# Mutating a nanobody against a YwbE family protein

The target was a YwbE family protein: MSLEARAGTEPKRSGTEAEAIGSRRSMDGKNRKDIKPGMKVEIILKRDQKTGKLTEGVVKEILTNSSFHPHGIKVRLADGQVGRVARIVG

The starting nanobody, numbered sequentially like the target: QVQLQESGGGLVQPGGSLRLSCAASGSIFDDDEVGWYRQAPGKQREPVAISYTPDNTYYAEPVKGRFTISRDNAQNKVYLQMNSLKPEDTAVYYCWLEKERTHTESWGQGTQVTVSS

The predicted pose of the binder on its target:
Amino acid sequence: MSLEARAGTEPKRSGTEAEAIGSRRSMDGKNRKDIKPGMKVEIILKRDQKTGKLTEGVVKEILTNSSFHPHGIKVRLADGQVGRVARIVG
Amino acid sequence: QVQLQESGGGLVQPGGSLRLSCAASGSIFDDDEVGWYRQAPGKQREPVAISYTPDNTYYAEPVKGRFTISRDNAQNKVYLQMNSLKPEDTAVYYCWLEKERTHTESWGQGTQVTVSS
């Protein structure tokens, strides 16, 4: 169909959608393998667990030994703060 | 290092119940995380129930409504009440503790739970 080709001047999105979804899962900070020192993350400090307040920083040290934690991998930031990763920013 | 020792595992029929206990060699404070993981043959160890604080608890989806984690601060113990057991619950169950002050993890040696006719 020309008009779908159309809007088919619009590129197919299946691959892009799958990649975006995969990126969101790998960005949730629950899997140890996805976190490395030097990454920019948002964490939830222990004192902020009820509010969900996010604190941004750069990972210095990974403190969780398990491969997965349902509340996020615990890290120490370069500024010394400690919390569980809620999102990997970059 | 806090040492953890599980007890209460065993063989039980489907639909039955077991209560696992975990004795810690040191104090468990409210801000420490305590929990239970399990590992079935050929599978990775997975979280089953984690008490993040006394009023904030995680349960894995397959066990919600059937399993209950609890703490006994006076005795430095953690429990897992397992009701309505299924063959899929067959695994070695491990007690787990992460101290907030030191950010160190401790694991028990594991207790076998087998759900089978």

All structures and binding outcomes here are computed predictions, untested by experiment.

## 1. Position 105

The first candidate changed the binder's Glu105 to Arg, in CDR3. The glutamate had hydrogen bonded to target Asn65 and Ser66. The variant was predicted to associate less readily than the starting design, the running best at this point. No reliable complex emerged, perhaps because a long, positive side chain suited this polar loop poorly.

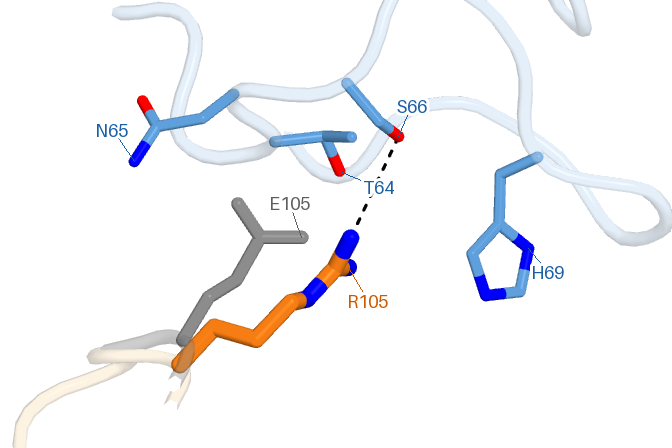
Glu105 to Arg near target Asn65 and Ser66, with the old side chain gray, the new one orange and target residues blue. The close-ups each come from a single predicted structure, whose polar contacts are dashed; some don't hold up in repeat predictions, and the text doesn't count them.

## 2. Positions 52, 101 and 105

Next came Tyr52 to Trp, Arg101 to His and Glu105 to Ala. Tyr52, in CDR2, had rested against target His69 and His71, with a backbone hydrogen bond to Lys46. Arg101 had no lasting contact, and Glu105 held the target's Asn65 loop. The effect on predicted binding was a reduction. Without a trustworthy pose, no single mutation could be blamed.

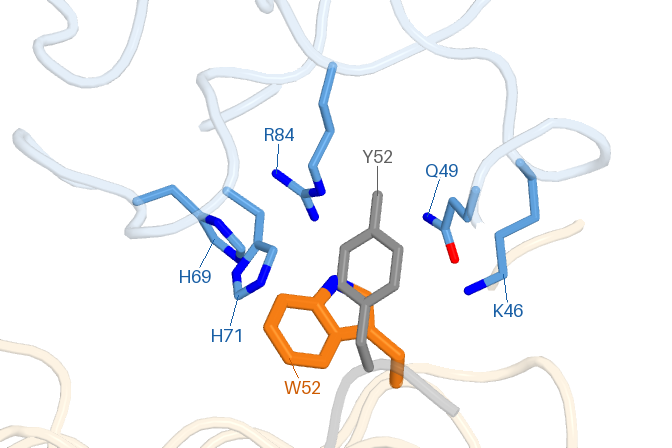
Tyr52 to Trp near target Lys46, His69 and His71.

## 3. Position 100

Glu100 to Asp shortened a CDR3 acid that lay against target Lys46 and formed a salt bridge with Lys74. The model put this binder on par with the running best. Asp100 paired with Lys46 instead, while binder Glu33 picked up target Lys74 and lost its hydrogen bond to His69. The acids seemed able to trade partners on this positive patch.

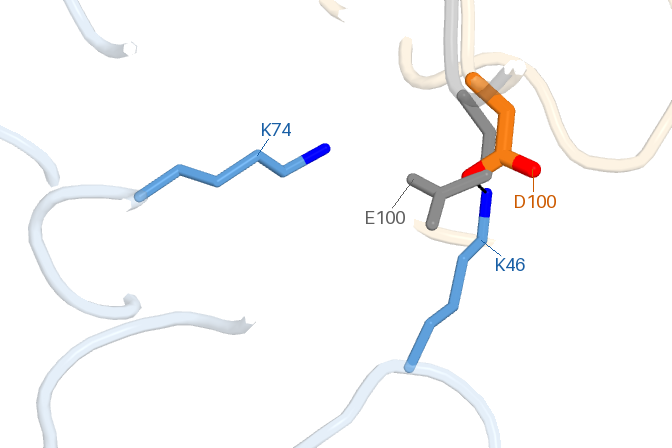
Glu100 to Asp with target Lys46 and Lys74.

## 4. Position 52

Tyr52 to Trp, alone this time, enlarged the ring beside target Lys46, His69 and His71. Predicted binding stayed put. Trp52 leaned on Gln49 and His71 but gave up His69 and the backbone bond to Lys46, apparently an even exchange.

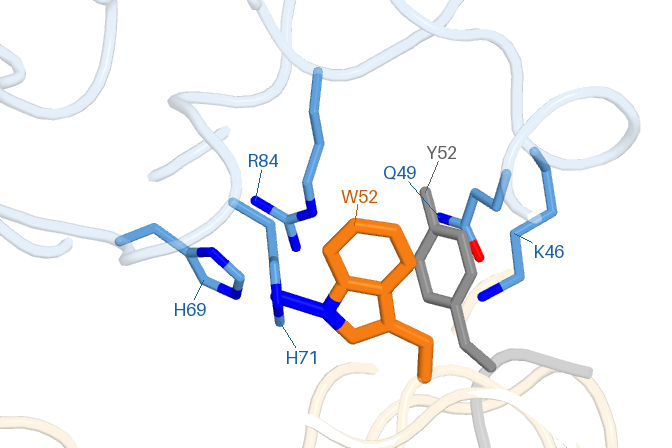
Tyr52 to Trp among target Gln49, His69 and His71.

## 5. Positions 56 and 105

This candidate paired Asn56 to Trp, at a CDR2 site without steady contacts, with Glu105 to Tyr, beside target Asn65 and Ser66. The expected strength of binding shrank. The model found no convincing pose, leaving it unclear which bulky ring was responsible.

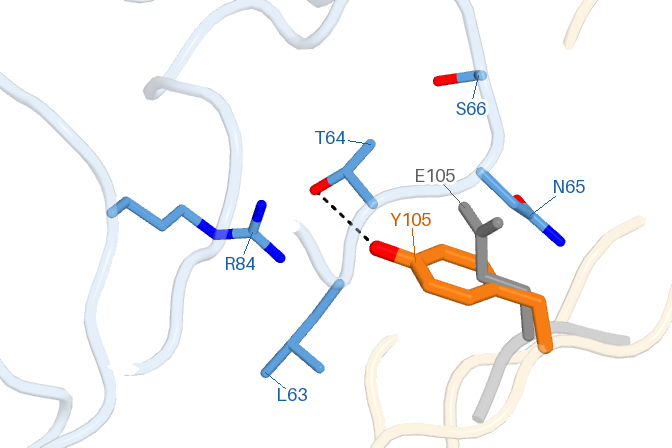
Glu105 to Tyr near target Thr64, Asn65 and Ser66.

## 6. Position 52

Tyr52 to Leu removed the ring that had touched target His69 and His71. The predicted outcome for binding was an improvement, and this became the running best. Leu52 let go of His69 but kept His71 and the backbone bond to target Lys46. A compact, branched hydrophobe may fit this spot more comfortably than a ring.

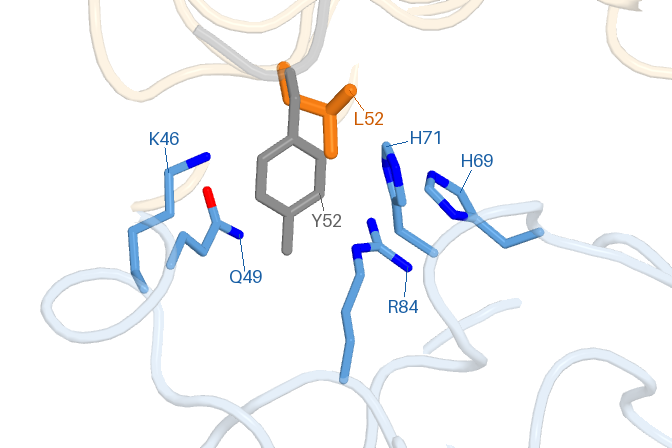
Tyr52 to Leu beside target Lys46, His69 and His71.

## 7. Positions 52 and 100

Leu52 to Asn put a polar group against target His71, and Glu100 to Tyr removed an acid paired with target Lys74. The variant was predicted to associate far less readily than the running best. No dependable pose was found. Losing hydrophobic contact and charge pairing together could explain this.

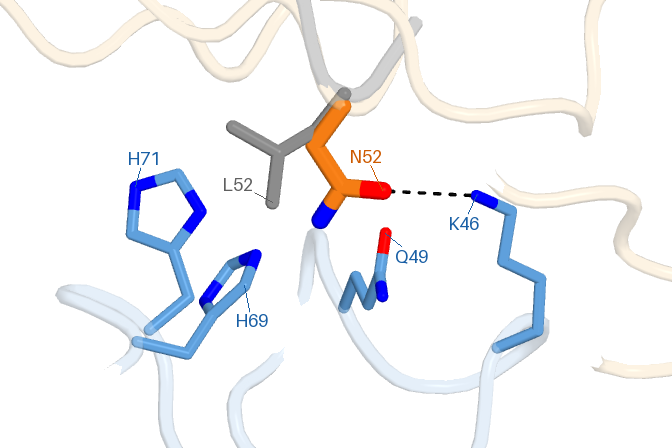
Leu52 to Asn near target Lys46 and His71.

## 8. Positions 50, 52 and 56

CDR2 received Ile50 to Trp, Leu52 to Gln and Asn56 to Gly. Ile50 had sat on target His69 and Pro70, Leu52 on His71, and Asn56 only grazed Gln49 and His71. Against the running best, the modelled effect was a reduction in binding. The binder shifted, with Trp50 on His71 and Gln52 hydrogen bonding to Gln49. These new contacts apparently did not repay the lost ones, including binder Pro47 on target Phe68 and binder Tyr58 on target Pro70.

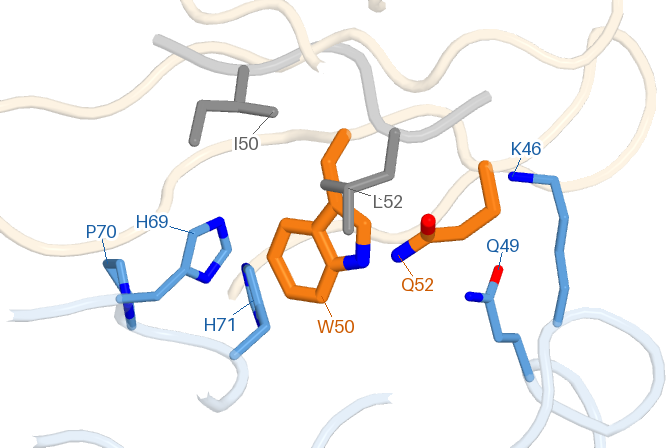
Leu52 to Gln and Ile50 to Trp near target Gln49, Pro70 and His71.

## 9. Position 52

Leu52 to Phe put a ring back where leucine met target His71 and Lys46. This binder was predicted to be looser than the running best. Phe52 reached His69 as well as His71, but the backbone bond to Lys46 vanished. The rigid ring may have nudged the loop out of place.

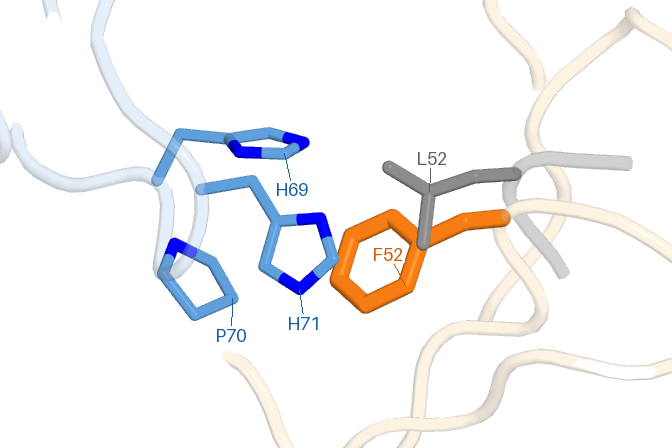
Leu52 to Phe with target His69, Pro70 and His71.

## 10. Positions 50, 58 and 105

The mutations were Ile50 to Phe, Tyr58 to Phe and Glu105 to Asp. The old residues had touched target His69 and Pro70, Pro70, and Thr64 and Asn65, respectively. Predicted binding went down. Both phenylalanines kept their predecessors' partners, but the shorter Asp105 scarcely reached its loop, and binder Leu52 lost its bond to target Lys46. Either loss might have mattered.

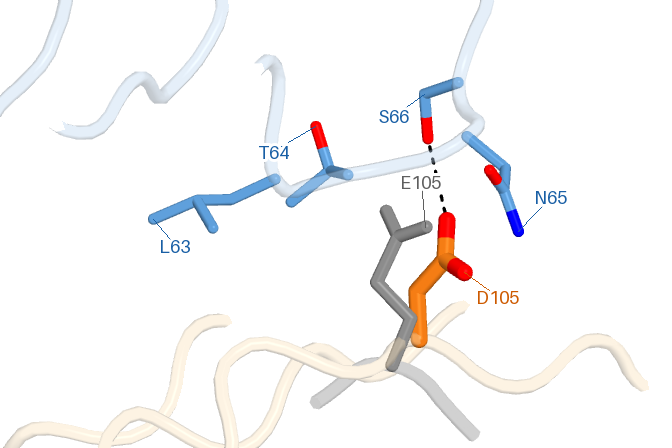
Glu105 to Asp near target Thr64, Asn65 and Ser66.

## 11. Positions 58, 98 and 99

This candidate combined Tyr58 to Trp, Glu98 to Asp and Lys99 to Glu. Tyr58 had lain on target Pro70, Glu98 had salt bridges to target Lys74 and Arg84, and Lys99 had no stable partner. The computed strength of binding grew, and all three were carried forward. Trp58 covered Pro70 and His71, Asp98 kept the salt bridges, and Glu99 brushed Lys74. Broader packing and more negative charge near a positive surface were both plausible causes.

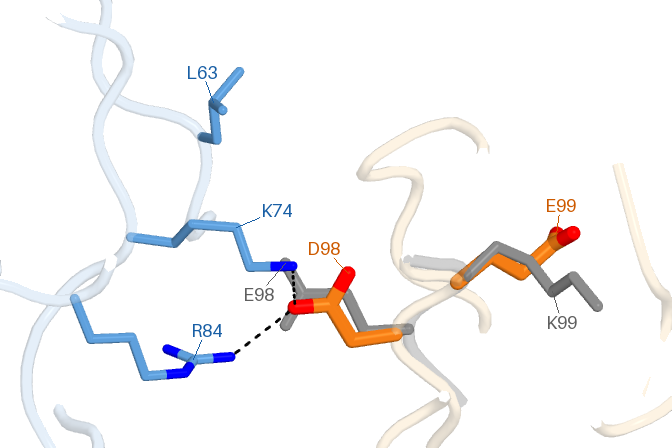
Glu98 to Asp and Lys99 to Glu near target Lys74 and Arg84.

## 12. Positions 53 and 105

Thr53 to Ser trimmed a residue that skimmed target Lys46 and Gln49. Glu105 to Leu replaced one that touched target Thr64 and bonded to the Asn65 backbone. The predicted outcome was essentially no change. Leu105 settled on Thr64 and Asn65, binder Trp107 gained a hydrogen bond to Asn65, and binder His103 stopped packing against target Lys74. Gains and losses seemed to cancel.

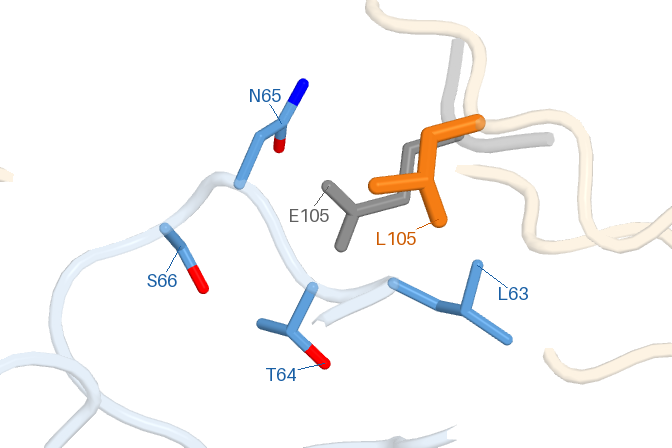
Glu105 to Leu beside target Thr64 and Asn65.

## 13. Positions 98 and 100

Asp98 to Arg and Glu100 to Leu replaced acids that both paired with target Lys74, with Asp98 also reaching Arg84. The variant was predicted to associate much less readily than the running best. It had no credible pose, plausibly because charge attraction had turned into repulsion.

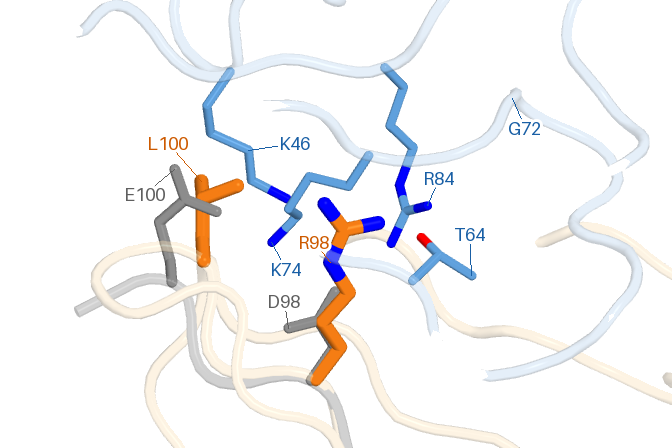
Asp98 to Arg and Glu100 to Leu, laid onto the earlier pose, near target Lys46, Lys74 and Arg84.

## 14. Positions 29 and 105

Phe29 to Ser, at a CDR1 site with no persistent target contact, accompanied Glu105 to Leu, next to target Thr64 and Asn65. The effect on predicted binding was about neutral. Leu105 again lay against both, and binder Trp107 again bonded to Asn65. The acid at 105 looked replaceable.

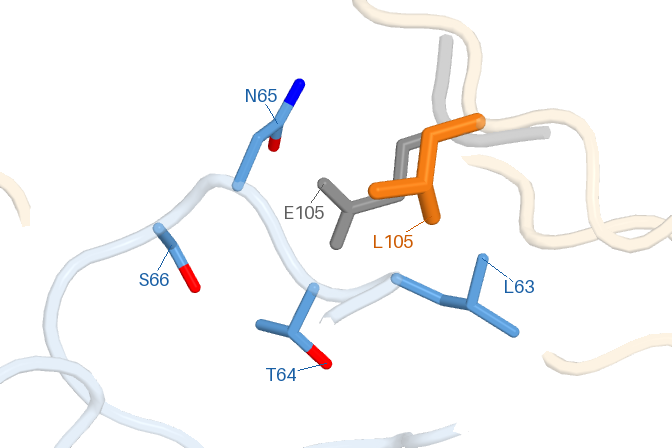
Glu105 to Leu along target Leu63, Thr64 and Asn65.

## 15. Positions 50, 58 and 98

Ile50 to Ser and Trp58 to Val shrank the residues covering target His69, Pro70 and His71. Asp98 to Gln neutralized a partner of target Lys74 and Arg84. The model rated this binder far looser than the running best. The pose moved, Ser50 and Val58 both left Pro70, and Gln98 managed only a hydrogen bond to Arg84. Packing and charge pairing had probably suffered together.

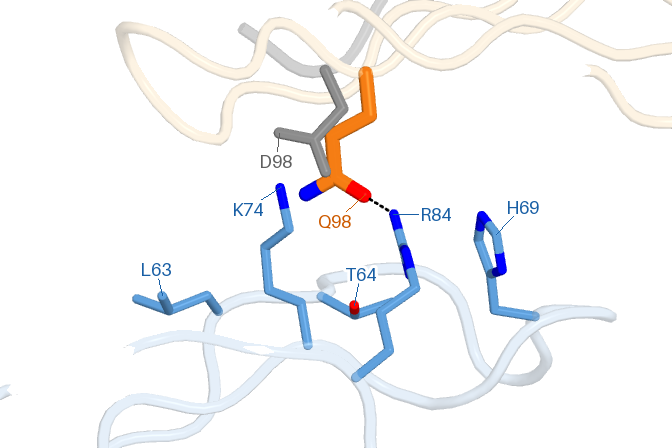
Asp98 to Gln near target Lys74 and Arg84.

## 16. Positions 33, 103 and 105

Next were Glu33 to Lys, His103 to Gln and Glu105 to Ser. Glu33, in CDR1, had engaged target His69 and Arg84. His103 had nestled among target Leu63, Lys74 and Val82, and Glu105 met Thr64 and Asn65. Predicted binding dropped sharply, with no reliable pose. A lysine facing Arg84 was a natural suspect, though it was not tested alone.

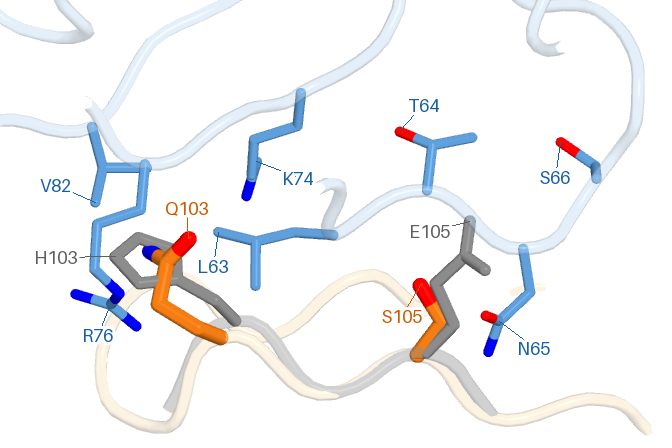
His103 to Gln and Glu105 to Ser, laid onto the earlier pose, near target Leu63, Asn65 and Lys74.

## 17. Positions 50 and 103

Ile50 to Val shortened the residue on target His69 and Pro70. His103 to Trp enlarged the one that touched target Leu63 and Val82 and hydrogen bonded to Lys74. The expected strength of binding fell. Val50 traded His69 for His71, and Trp103 traded Lys74 for Arg76. Unlike histidine, tryptophan has no ring nitrogen that can accept a hydrogen bond from lysine, which may have contributed.

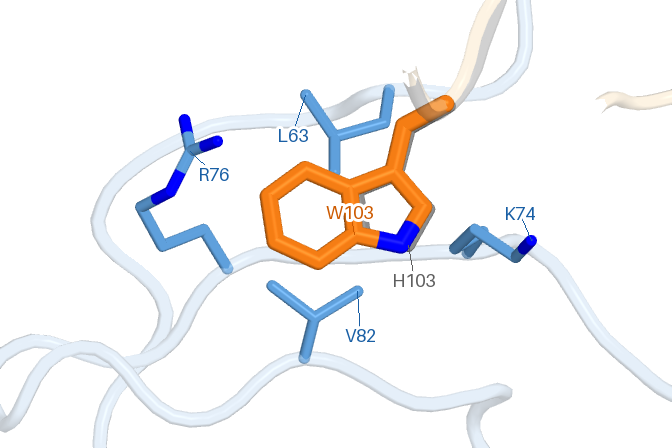
His103 to Trp near target Lys74, Arg76 and Val82, with the old binder laid onto the new pose.

## 18. Positions 96 and 105

Trp96 to Leu removed a CDR3 ring that rested on target His69, alongside Glu105 to Leu by target Thr64 and Asn65. The predicted outcome was an improvement, and both mutations joined the running best. Leu105 and Trp107 made the contacts seen in candidates 12 and 14, while Leu96 had no steady target contact. Those earlier ties hinted that Leu96 mattered, but it was never tried alone, and its contacts did not explain the gain.

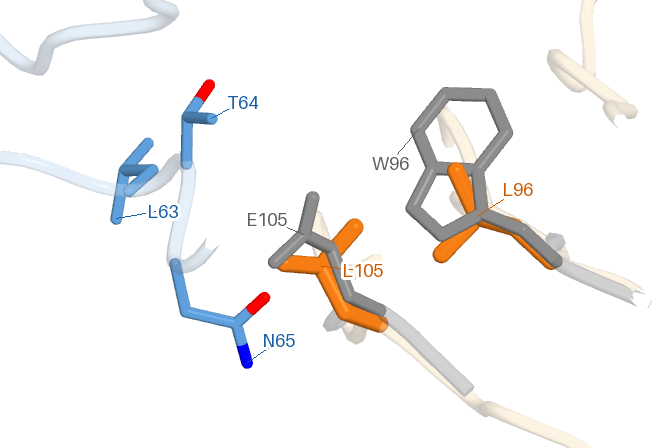
Glu105 to Leu and Trp96 to Leu with target Leu63, Thr64 and Asn65, the old binder laid onto the new pose.

## 19. Position 98

Asp98 to Tyr replaced the acid paired with target Lys74 and Arg84. The variant was predicted to associate far less readily than the running best. Tyr98 lay against Thr64 and Lys74 without salt bridges, and binder His103 lost target Leu63 and its bond to Lys74. The ring apparently could not substitute for charge, and may have crowded His103.

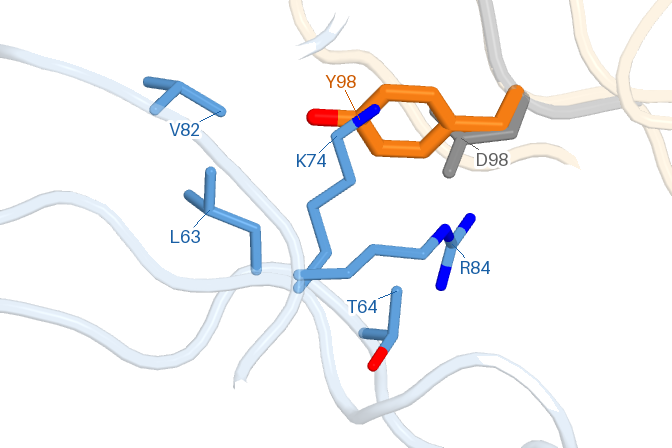
Asp98 to Tyr near target Thr64, Lys74 and Arg84.

## The overall best

Candidate 18 came out on top, with a confidently modelled interface and far better predicted binding than the start. It carried Tyr52 to Leu, Tyr58 to Trp, Trp96 to Leu, Glu98 to Asp, Lys99 to Glu and Glu105 to Leu.

Its sequence was: QVQLQESGGGLVQPGGSLRLSCAASGSIFDDDEVGWYRQAPGKQREPVAISLTPDNTWYAEPVKGRFTISRDNAQNKVYLQMNSLKPEDTAVYYCLLDEERTHTLSWGQGTQVTVSS

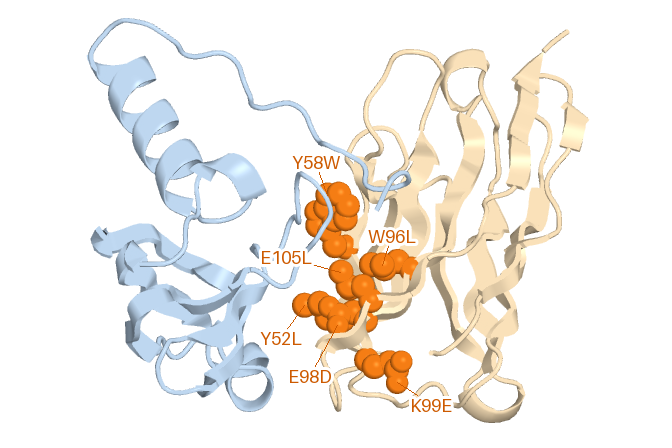
The final complex, with the target pale blue, the binder pale orange and side chains that differ from the start as orange spheres.

## What this target wants

The predictions favor acids facing the target's Lys46, Lys74 and Arg84, supplied by binder Glu33, Asp98 and Glu100. The clearest case was position 98, where both Glu and Asp formed salt bridges.

They also favor hydrophobic cover over the target loop from Phe68 to His71, provided by binder Pro47, Ile50, Leu52 and Trp58. Leucine did best at 52, and its backbone, like that of binder Asp31, bonded to target Lys46. In CDR3, the favored arrangement has His103 against target Leu63 and Val82 and bonded to Lys74, with Leu105 and framework Trp107 meeting the target's Asn65 loop. The smaller leucine at 96 accompanied the last gain.

The predictions argue against losing the acid at 98, arginine at 105 and trading Leu52 for a ring. From combined mutations only, they also discourage removing the acids at 33 and 100, polar residues at 52, and replacing Ile50 or His103.